Student: The target is a cytoplasmic protein from Bacillales, possibly just one domain of it, and the binder is a nanobody.

Target: MEQQMDQLYPAIAEHVLDMIPEDEWYEIYLYAEILDGSREVYFYFNTSENEDFIYSHDIPEEYNVSEKIYDDLLLELQEKFNELRKIFIENGQEPWTNLTLILRYPGKIKIHYDYEDVINSSISSTERQMIFEYQFLGLLPQNERNRKFVQDYVNSKNK

Starting nanobody: QVQLQESGGGLVQAGGSLRLSCAASGSSIEDAFLGWYRQAPGKQRELVAHSTMFGRTNYADSVKGRFTISRDNAKNTVYLQMNSLKPEDTAVYYCNALLFSWYSPPQDYWGQGTQVTVSS

Co-folded model of the target and the binder:
């Protein structure tokens, strides 16, 4: 198990870096949710020159990259996370449902696995993404309804 | 047990400055996402300033350019420098830390709050 993960972590990191069309990345915050019937992966990055975070699915528009090229790279990244999940199953470990991966230039990596039942959760995929943006990036939604959701979430944790 | 304690609040004239401190105990803030929040009477708590675990910052539009979040890992303390204060900055200010641990789930911790009052 350890040996398989030691090979896969660098491959995942290198793939994420290959998806970023800049050499000057500084921080990367990635969310992966891998289930039997669905895969969702997105990340946010900034650069040494610009502290504003760029959403990964905006890369084609922001950098004039082909959407097909980006989508193919995203599918390959999703498959690498599916391989990571399969390693857990094949070694008799509880399979995670989602994870957070954080990279800092030049190569510090942190991974946290989460086992929450996201299928039966009252919090939607979109709402989970807004919570991710808030917790890790300090970003609030522009839309007032969504901002209220995040603010209510914060206030519920103050107990 | 992690605890956060704010200090440095008080009464200040408009245009003045204050520096809030938040001392953490029970865990290191080195691998923490840090935030300052405020709550005015009758309003919900709102994010004012945020720092990633690597020191990148983000601010609410209403305070951008006037407030600065910083950390001192040696003192296990996070700061909010507030300059050019306005009456609308009047609120109770709360420190927040989200600890991202390799061995346990991320956990939010909150301080008790410190009052800031800006008079015209």
């Amino acid at each position: 198990m350890e040996q398989q993960m030691d090979q896969l972590y660098p491959a995942i990191a290198e793939h994420v870096l290959d998806m970023i069309p800049e050499d000057e990345w500084y921080e990367i915050y990635l969310y992966a949710e891998i289930l039997d019937g669905s895969r969702e992966v997105y990340f946010y990055f900034n650069t040494s020159e610009n502290e504003d975070f760029i959403y990964s699915h905006d890369i084609p528009e922001e950098y004039n990259v082909s959407e097909k090229i980006y989508d193919d790279l995203l599918l390959e990244l999703q498959e690498k996370f599916n391989e990571l999940r399969k390693i857990f199953i094949e070694n008799g470990q509880e399979p995670w449902t989602n994870l957070t991966l954080i990279l800092r230039y030049p190569g510090k990596i942190k991974i946290h696995y989460d086992y929450e039942d996201v299928i039966n959760s009252s919090i939607s995929s979109t709402e989970r993404q807004m919570i991710f943006e808030y917790q890790f990036l300090g970003l609030l939604p522009q839309n007032e309804r969504n901002r209220k959701f995040v603010q209510d979430y914060v206030n519920s944790k103050n107990k | 047990q992690v605890q956060l304690q704010e200090s440095g609040g008080g009464l200040v004239q408009a245009g003045g400055s204050l520096r809030l401190s938040c001392a953490a105990s029970g865990s290191s803030i080195e691998d923490a996402f840090l935030g300052w929040y405020r709550q005015a009477p009758g309003k919900q708590r709102e994010l004012v300033a945020h720092s990633t675990m690597f020191g990148r910052t983000n601010y609410a539009d209403s305070v951008k350019g006037r407030f600065t979040i910083s950390r001192d890992n040696a003192k296990n303390t996070v700061y909010l420098q507030m300059n050019s204060l306005k009456p609308e900055d009047t609120a109770v200010y709360y420190c927040n830390a989200l600890l991202f641990s390799w061995y346990s789930p991320p956990q939010d911790y909150w301080g008790q709050g410190t009052q800031v009052t800006v008079s015209s």

Numbering is sequential along each chain, with no antibody scheme. What is the site like?

Tutor: One part of the target's site is a set of strands bearing Y29, I102 and H112 alongside charged E27 and K110. The other is largely helical, including Y134, F136 and V154. All structures and binding outcomes here are computational estimates, and none has been measured.

Student: With the starting design as the reference, what does S104G+Q107I do in CDR3?

Tutor: It is expected to hurt. Binder S104 only grazes target H112, and Q107 has no steady partner. The design cannot be placed reliably on the target, and those sparse contacts do not explain why.

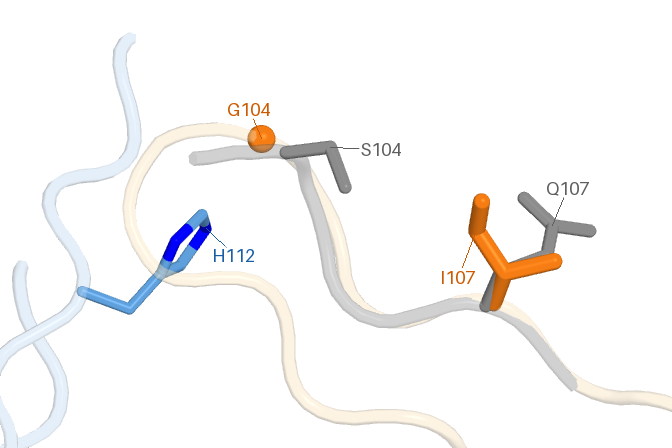
S104G+Q107I is laid onto the earlier pose near target H112, with old side chains gray, new ones orange and target residues blue. In every panel, a dashed line is a polar contact in that particular model; a bond that most other predictions lack is treated as absent in the text.

Student: What about D31S+L98V?

Tutor: This pair is also expected to hurt. D31 in CDR1 forms salt bridges with target K108 and K110, while L98 in CDR3 rests against target Q135. No dependable pose emerges. Serine lacks the charge and valine has less reach, so either could be responsible.

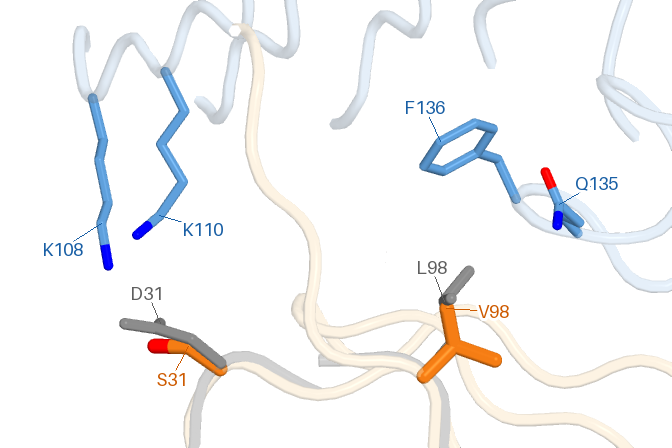
D31S+L98V is laid onto the earlier pose beside target K108, K110, Q135 and F136.

Student: And R56N+F100G?

Tutor: Expect it to hurt. R56 in CDR2 pairs with target E27 and touches Y26 and E51. F100 in CDR3 lies against target T100, I102, K110, H112 and F136. The new placement is uncertain. Removing that ring plausibly leaves a hollow, but its effect cannot be separated from the arginine's replacement.

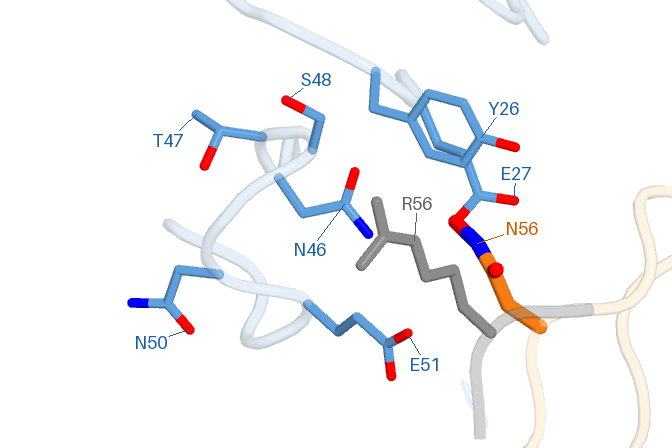
R56N is shown near target Y26, E27, N46 and E51.

Student: How does R56Y+P106R fare?

Tutor: Together they are expected to hurt. Tyrosine gives up the salt bridge to target E27, while arginine puts a long, charged side chain where CDR3's P106 meets target H112. With no trustworthy pose, this design alone cannot tell us which matters.

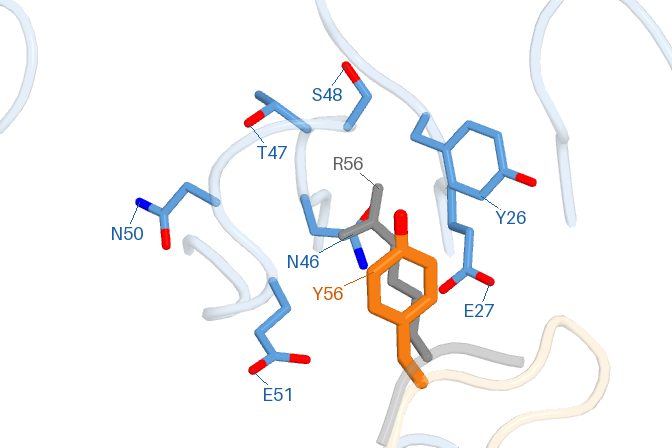
R56Y is shown beside target Y26, E27, N46 and E51.

Student: What happens with P105Y?

Tutor: It is expected to hurt. This CDR3 proline only brushes target H112, yet the tyrosine version has no well-defined pose. Proline restricts the backbone, so it may be holding the loop in shape, or tyrosine may simply be too bulky.

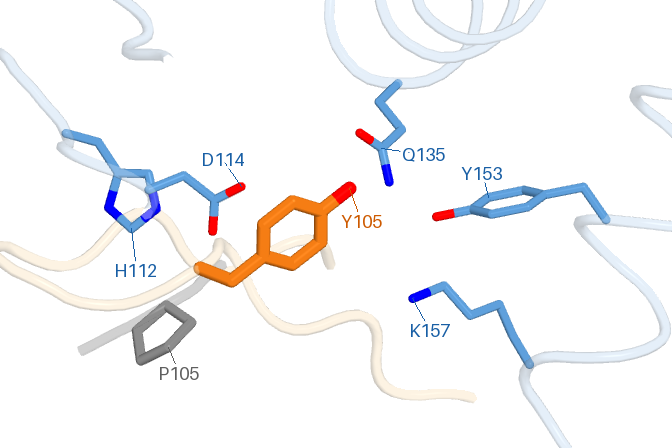
P105Y is shown with target H112, D114, Q135, Y153 and K157.

Student: What about F54D+F100W?

Tutor: It is expected to make little difference, so the reference stays. F54 in CDR2 touches target E27, I102 and R104. Aspartate keeps only the R104 contact and brings a negative charge close to E27. Binder T52 also loses its contacts with target E27, Y29 and F53. Meanwhile, W100 keeps the old ring's partners and adds target I111. A gain may be offsetting a loss, though neither substitution is isolated.

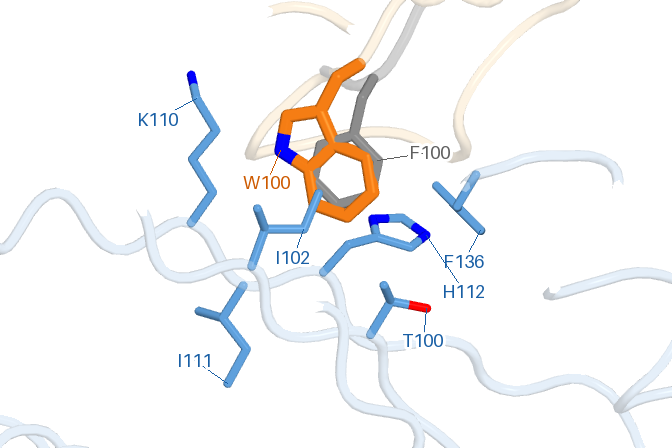
F100W is shown among target T100, I102, K110, I111, H112 and F136.

Student: And T52V+S104N?

Tutor: That combination is expected to hurt. T52 in CDR2 hydrogen-bonds to target E27 and sits against Y29 and F53. Valine has a similar shape but no hydroxyl for that bond. This could matter, but the pose is unreliable, and binder S104, beside target H112, changes too.

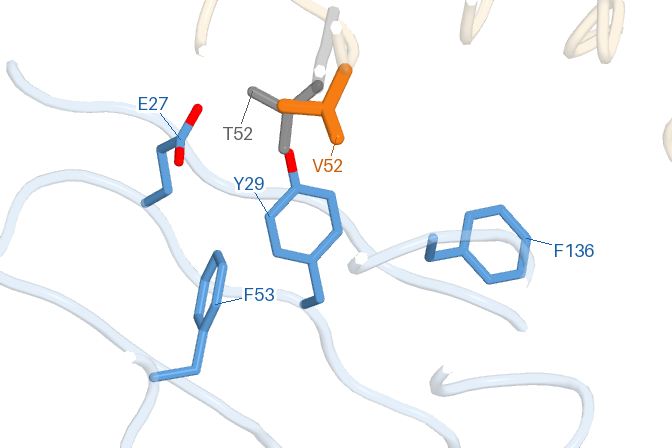
T52V is shown with target E27, Y29, F53 and F136.

Student: What does R56Y do alone?

Tutor: It is expected to help, and becomes the reference. The salt bridge to target E27 goes, as does binder D108's bridge to target K157. In exchange, tyrosine hydrogen-bonds to target D52 and the E51 backbone, and lies against E51 and F53. Its ring and hydroxyl seem to suit this loop better than arginine's charge. That points to P106R as the trouble in the earlier pair.

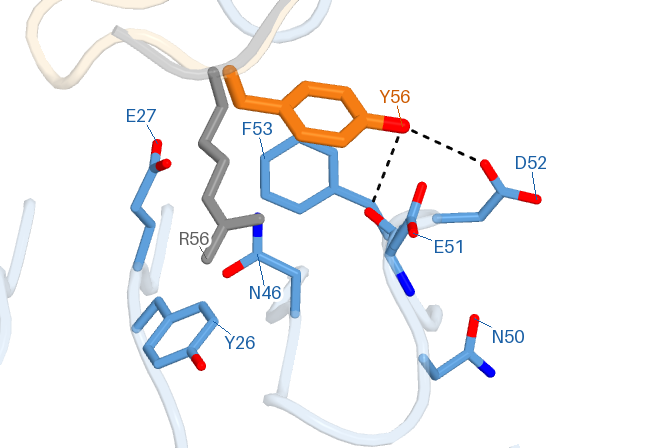
R56Y is shown beside target E27, E51, D52 and F53.

Student: Building on that, what about M53L+Y56T?

Tutor: This is expected to help a great deal, and both substitutions enter the reference. In CDR2, leucine keeps methionine's contacts with target I102 and K110. Threonine trades tyrosine's hydrogen bonds for ones to target E27 and N46, while still touching F53. The backbone of framework R45 also gains a hydrogen bond to target N155. A short polar side chain may fit position 56 more snugly, but the credit belongs to the pair.

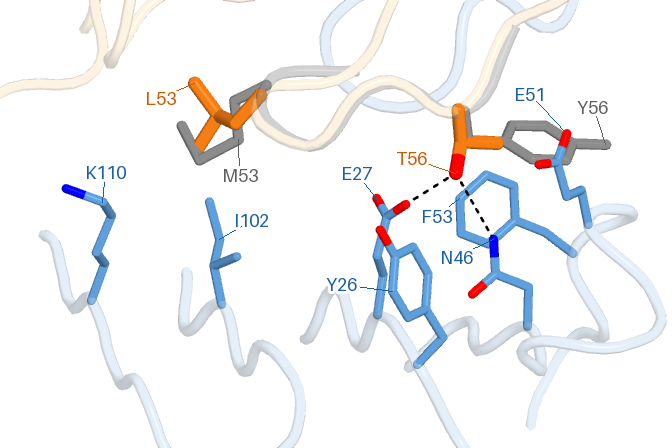
M53L+Y56T is shown with target E27, N46, E51, F53, I102 and K110.

Student: How about T56R+F100D?

Tutor: It is expected to hurt badly, and no credible pose remains. Restoring arginine removes the threonine that bonds to target E27 and N46. Aspartate replaces a ring nestled among target I102, I111, H112 and F136. Burying a charge there is probably costly, though both substitutions may contribute.

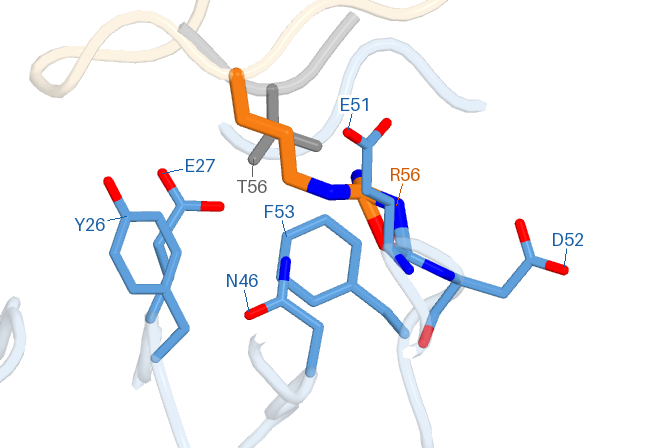
T56R is shown near target E27, N46, E51 and F53.

Student: What does F33I do?

Tutor: The substitution is expected to hurt. F33 in CDR1 spans target Y29, I102 and F136, whereas isoleucine reaches only F136. Binder T52 also loses contact with target Y29, and framework Y37 with target V154. Being hydrophobic is apparently not enough here, and the broad ring seems to fill the space better.

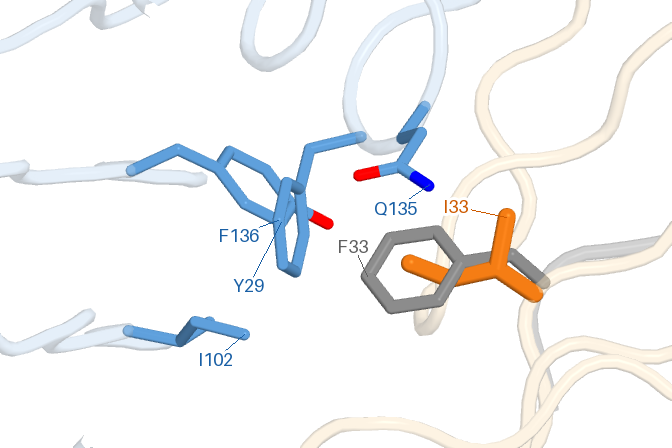
F33I is shown with target Y29, I102, Q135 and F136.

Student: And F33T+L53D?

Tutor: Expect this to hurt considerably. Binder F33 and L53 both touch target I102, and both become smaller and more polar. Aspartate might in principle pair with target K110, but no reliable pose supports that. Lost hydrophobic cover is a reasonable guess.

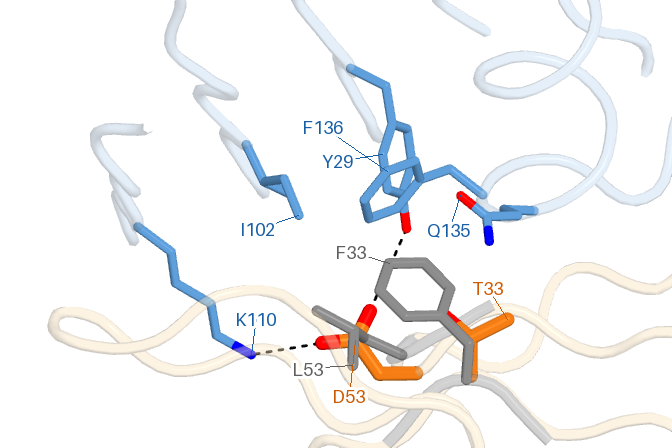
F33T+L53D is shown among target Y29, I102, K110 and F136.

Student: What about F54I+F100Y?

Tutor: It too is expected to hurt greatly, leaving the placement unresolved. Isoleucine removes the ring lying against target E27, I102 and R104. Tyrosine adds a hydroxyl that may find no partner near target I102 and F136. Either could be at fault.

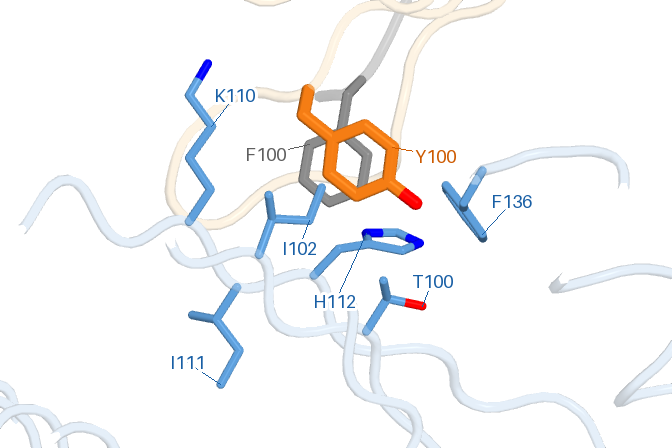
F100Y is shown among target T100, I102, K110, I111, H112 and F136.

Student: How does D31G+F100H come out?

Tutor: The pair is expected to hurt severely. Glycine cannot keep D31's salt bridge to target K110, and histidine offers target I102 and F136 a smaller, more polar ring. The pose is too uncertain to divide the blame.

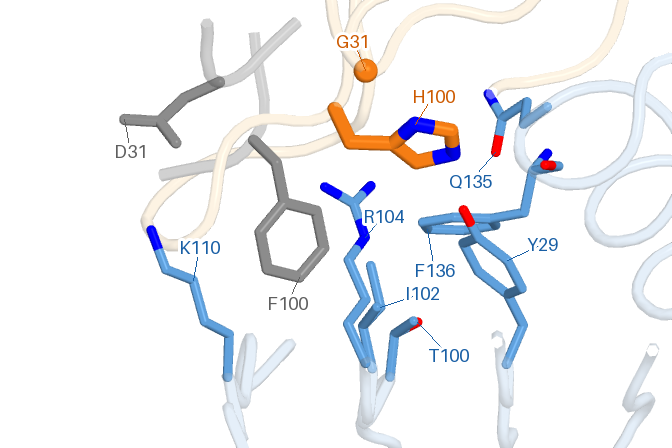
D31G+F100H is shown with target I102, K110, H112 and F136.

Student: And Y103S+P106L?

Tutor: These CDR3 substitutions are expected to help, and both join the reference. Y103 only skims target H112, whereas S103 hydrogen-bonds to it through the backbone. Leucine keeps proline's contact with H112 and also reaches target F136, and binder W102 gains contact with target Y113. The loop may settle closer to the strand, though neither substitution is isolated.

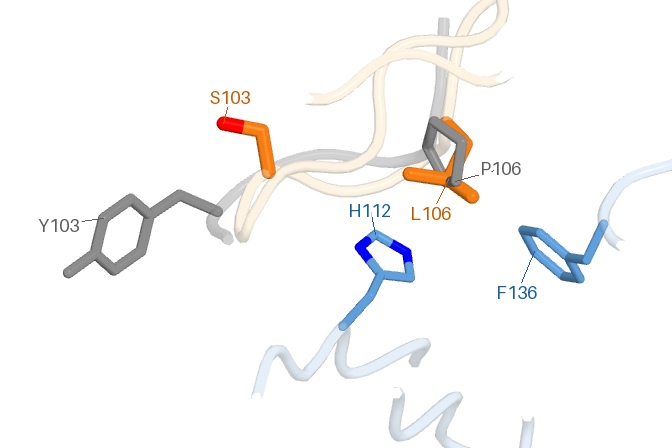
Y103S+P106L is shown beside target H112 and F136.

Student: Which design is best overall?

Tutor: That last one, which carries M53L+R56T+Y103S+P106L relative to the start. It has a confidently modelled interface and is predicted to bind far better than the starting nanobody.

Final nanobody: QVQLQESGGGLVQAGGSLRLSCAASGSSIEDAFLGWYRQAPGKQRELVAHSTLFGTTNYADSVKGRFTISRDNAKNTVYLQMNSLKPEDTAVYYCNALLFSWSSPLQDYWGQGTQVTVSS

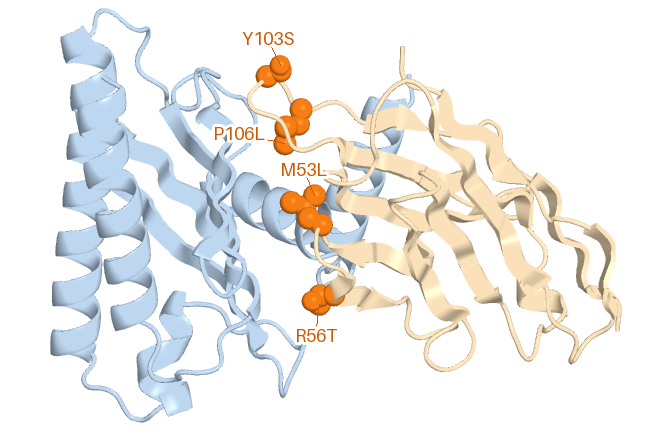
The final complex has the target in pale blue and the binder in pale orange, with side chains that differ from the start as orange spheres.

Student: So what does this target want from a binder?

Tutor: The predictions favor aromatic cover over the patch around target Y29, I102 and F136, supplied by binder F33, F54 and F100. The evidence is most direct for F33, and tryptophan at 100 is tolerated in one pairing.

Around that patch, they favor threonines at binder 52 and 56 bonding to target E27, with leucine at 53 and aspartate at 31 beside target K110. In CDR3, they favor a serine at 103 bonding through the backbone to target H112, together with leucine at 106 against H112 and F136. Framework Y37, Q44, R45, L47 and W110 meet the helical side, although no design tests them.

They argue against isoleucine at binder 33, tyrosine at 105 and probably arginine at 106. Smaller or more polar residues at 100 also look risky, though those only appear in pairs. Finally, opposite charges are not automatically the best match: even beside target E27, neutral side chains that fit can be predicted to bind better than arginine at 56.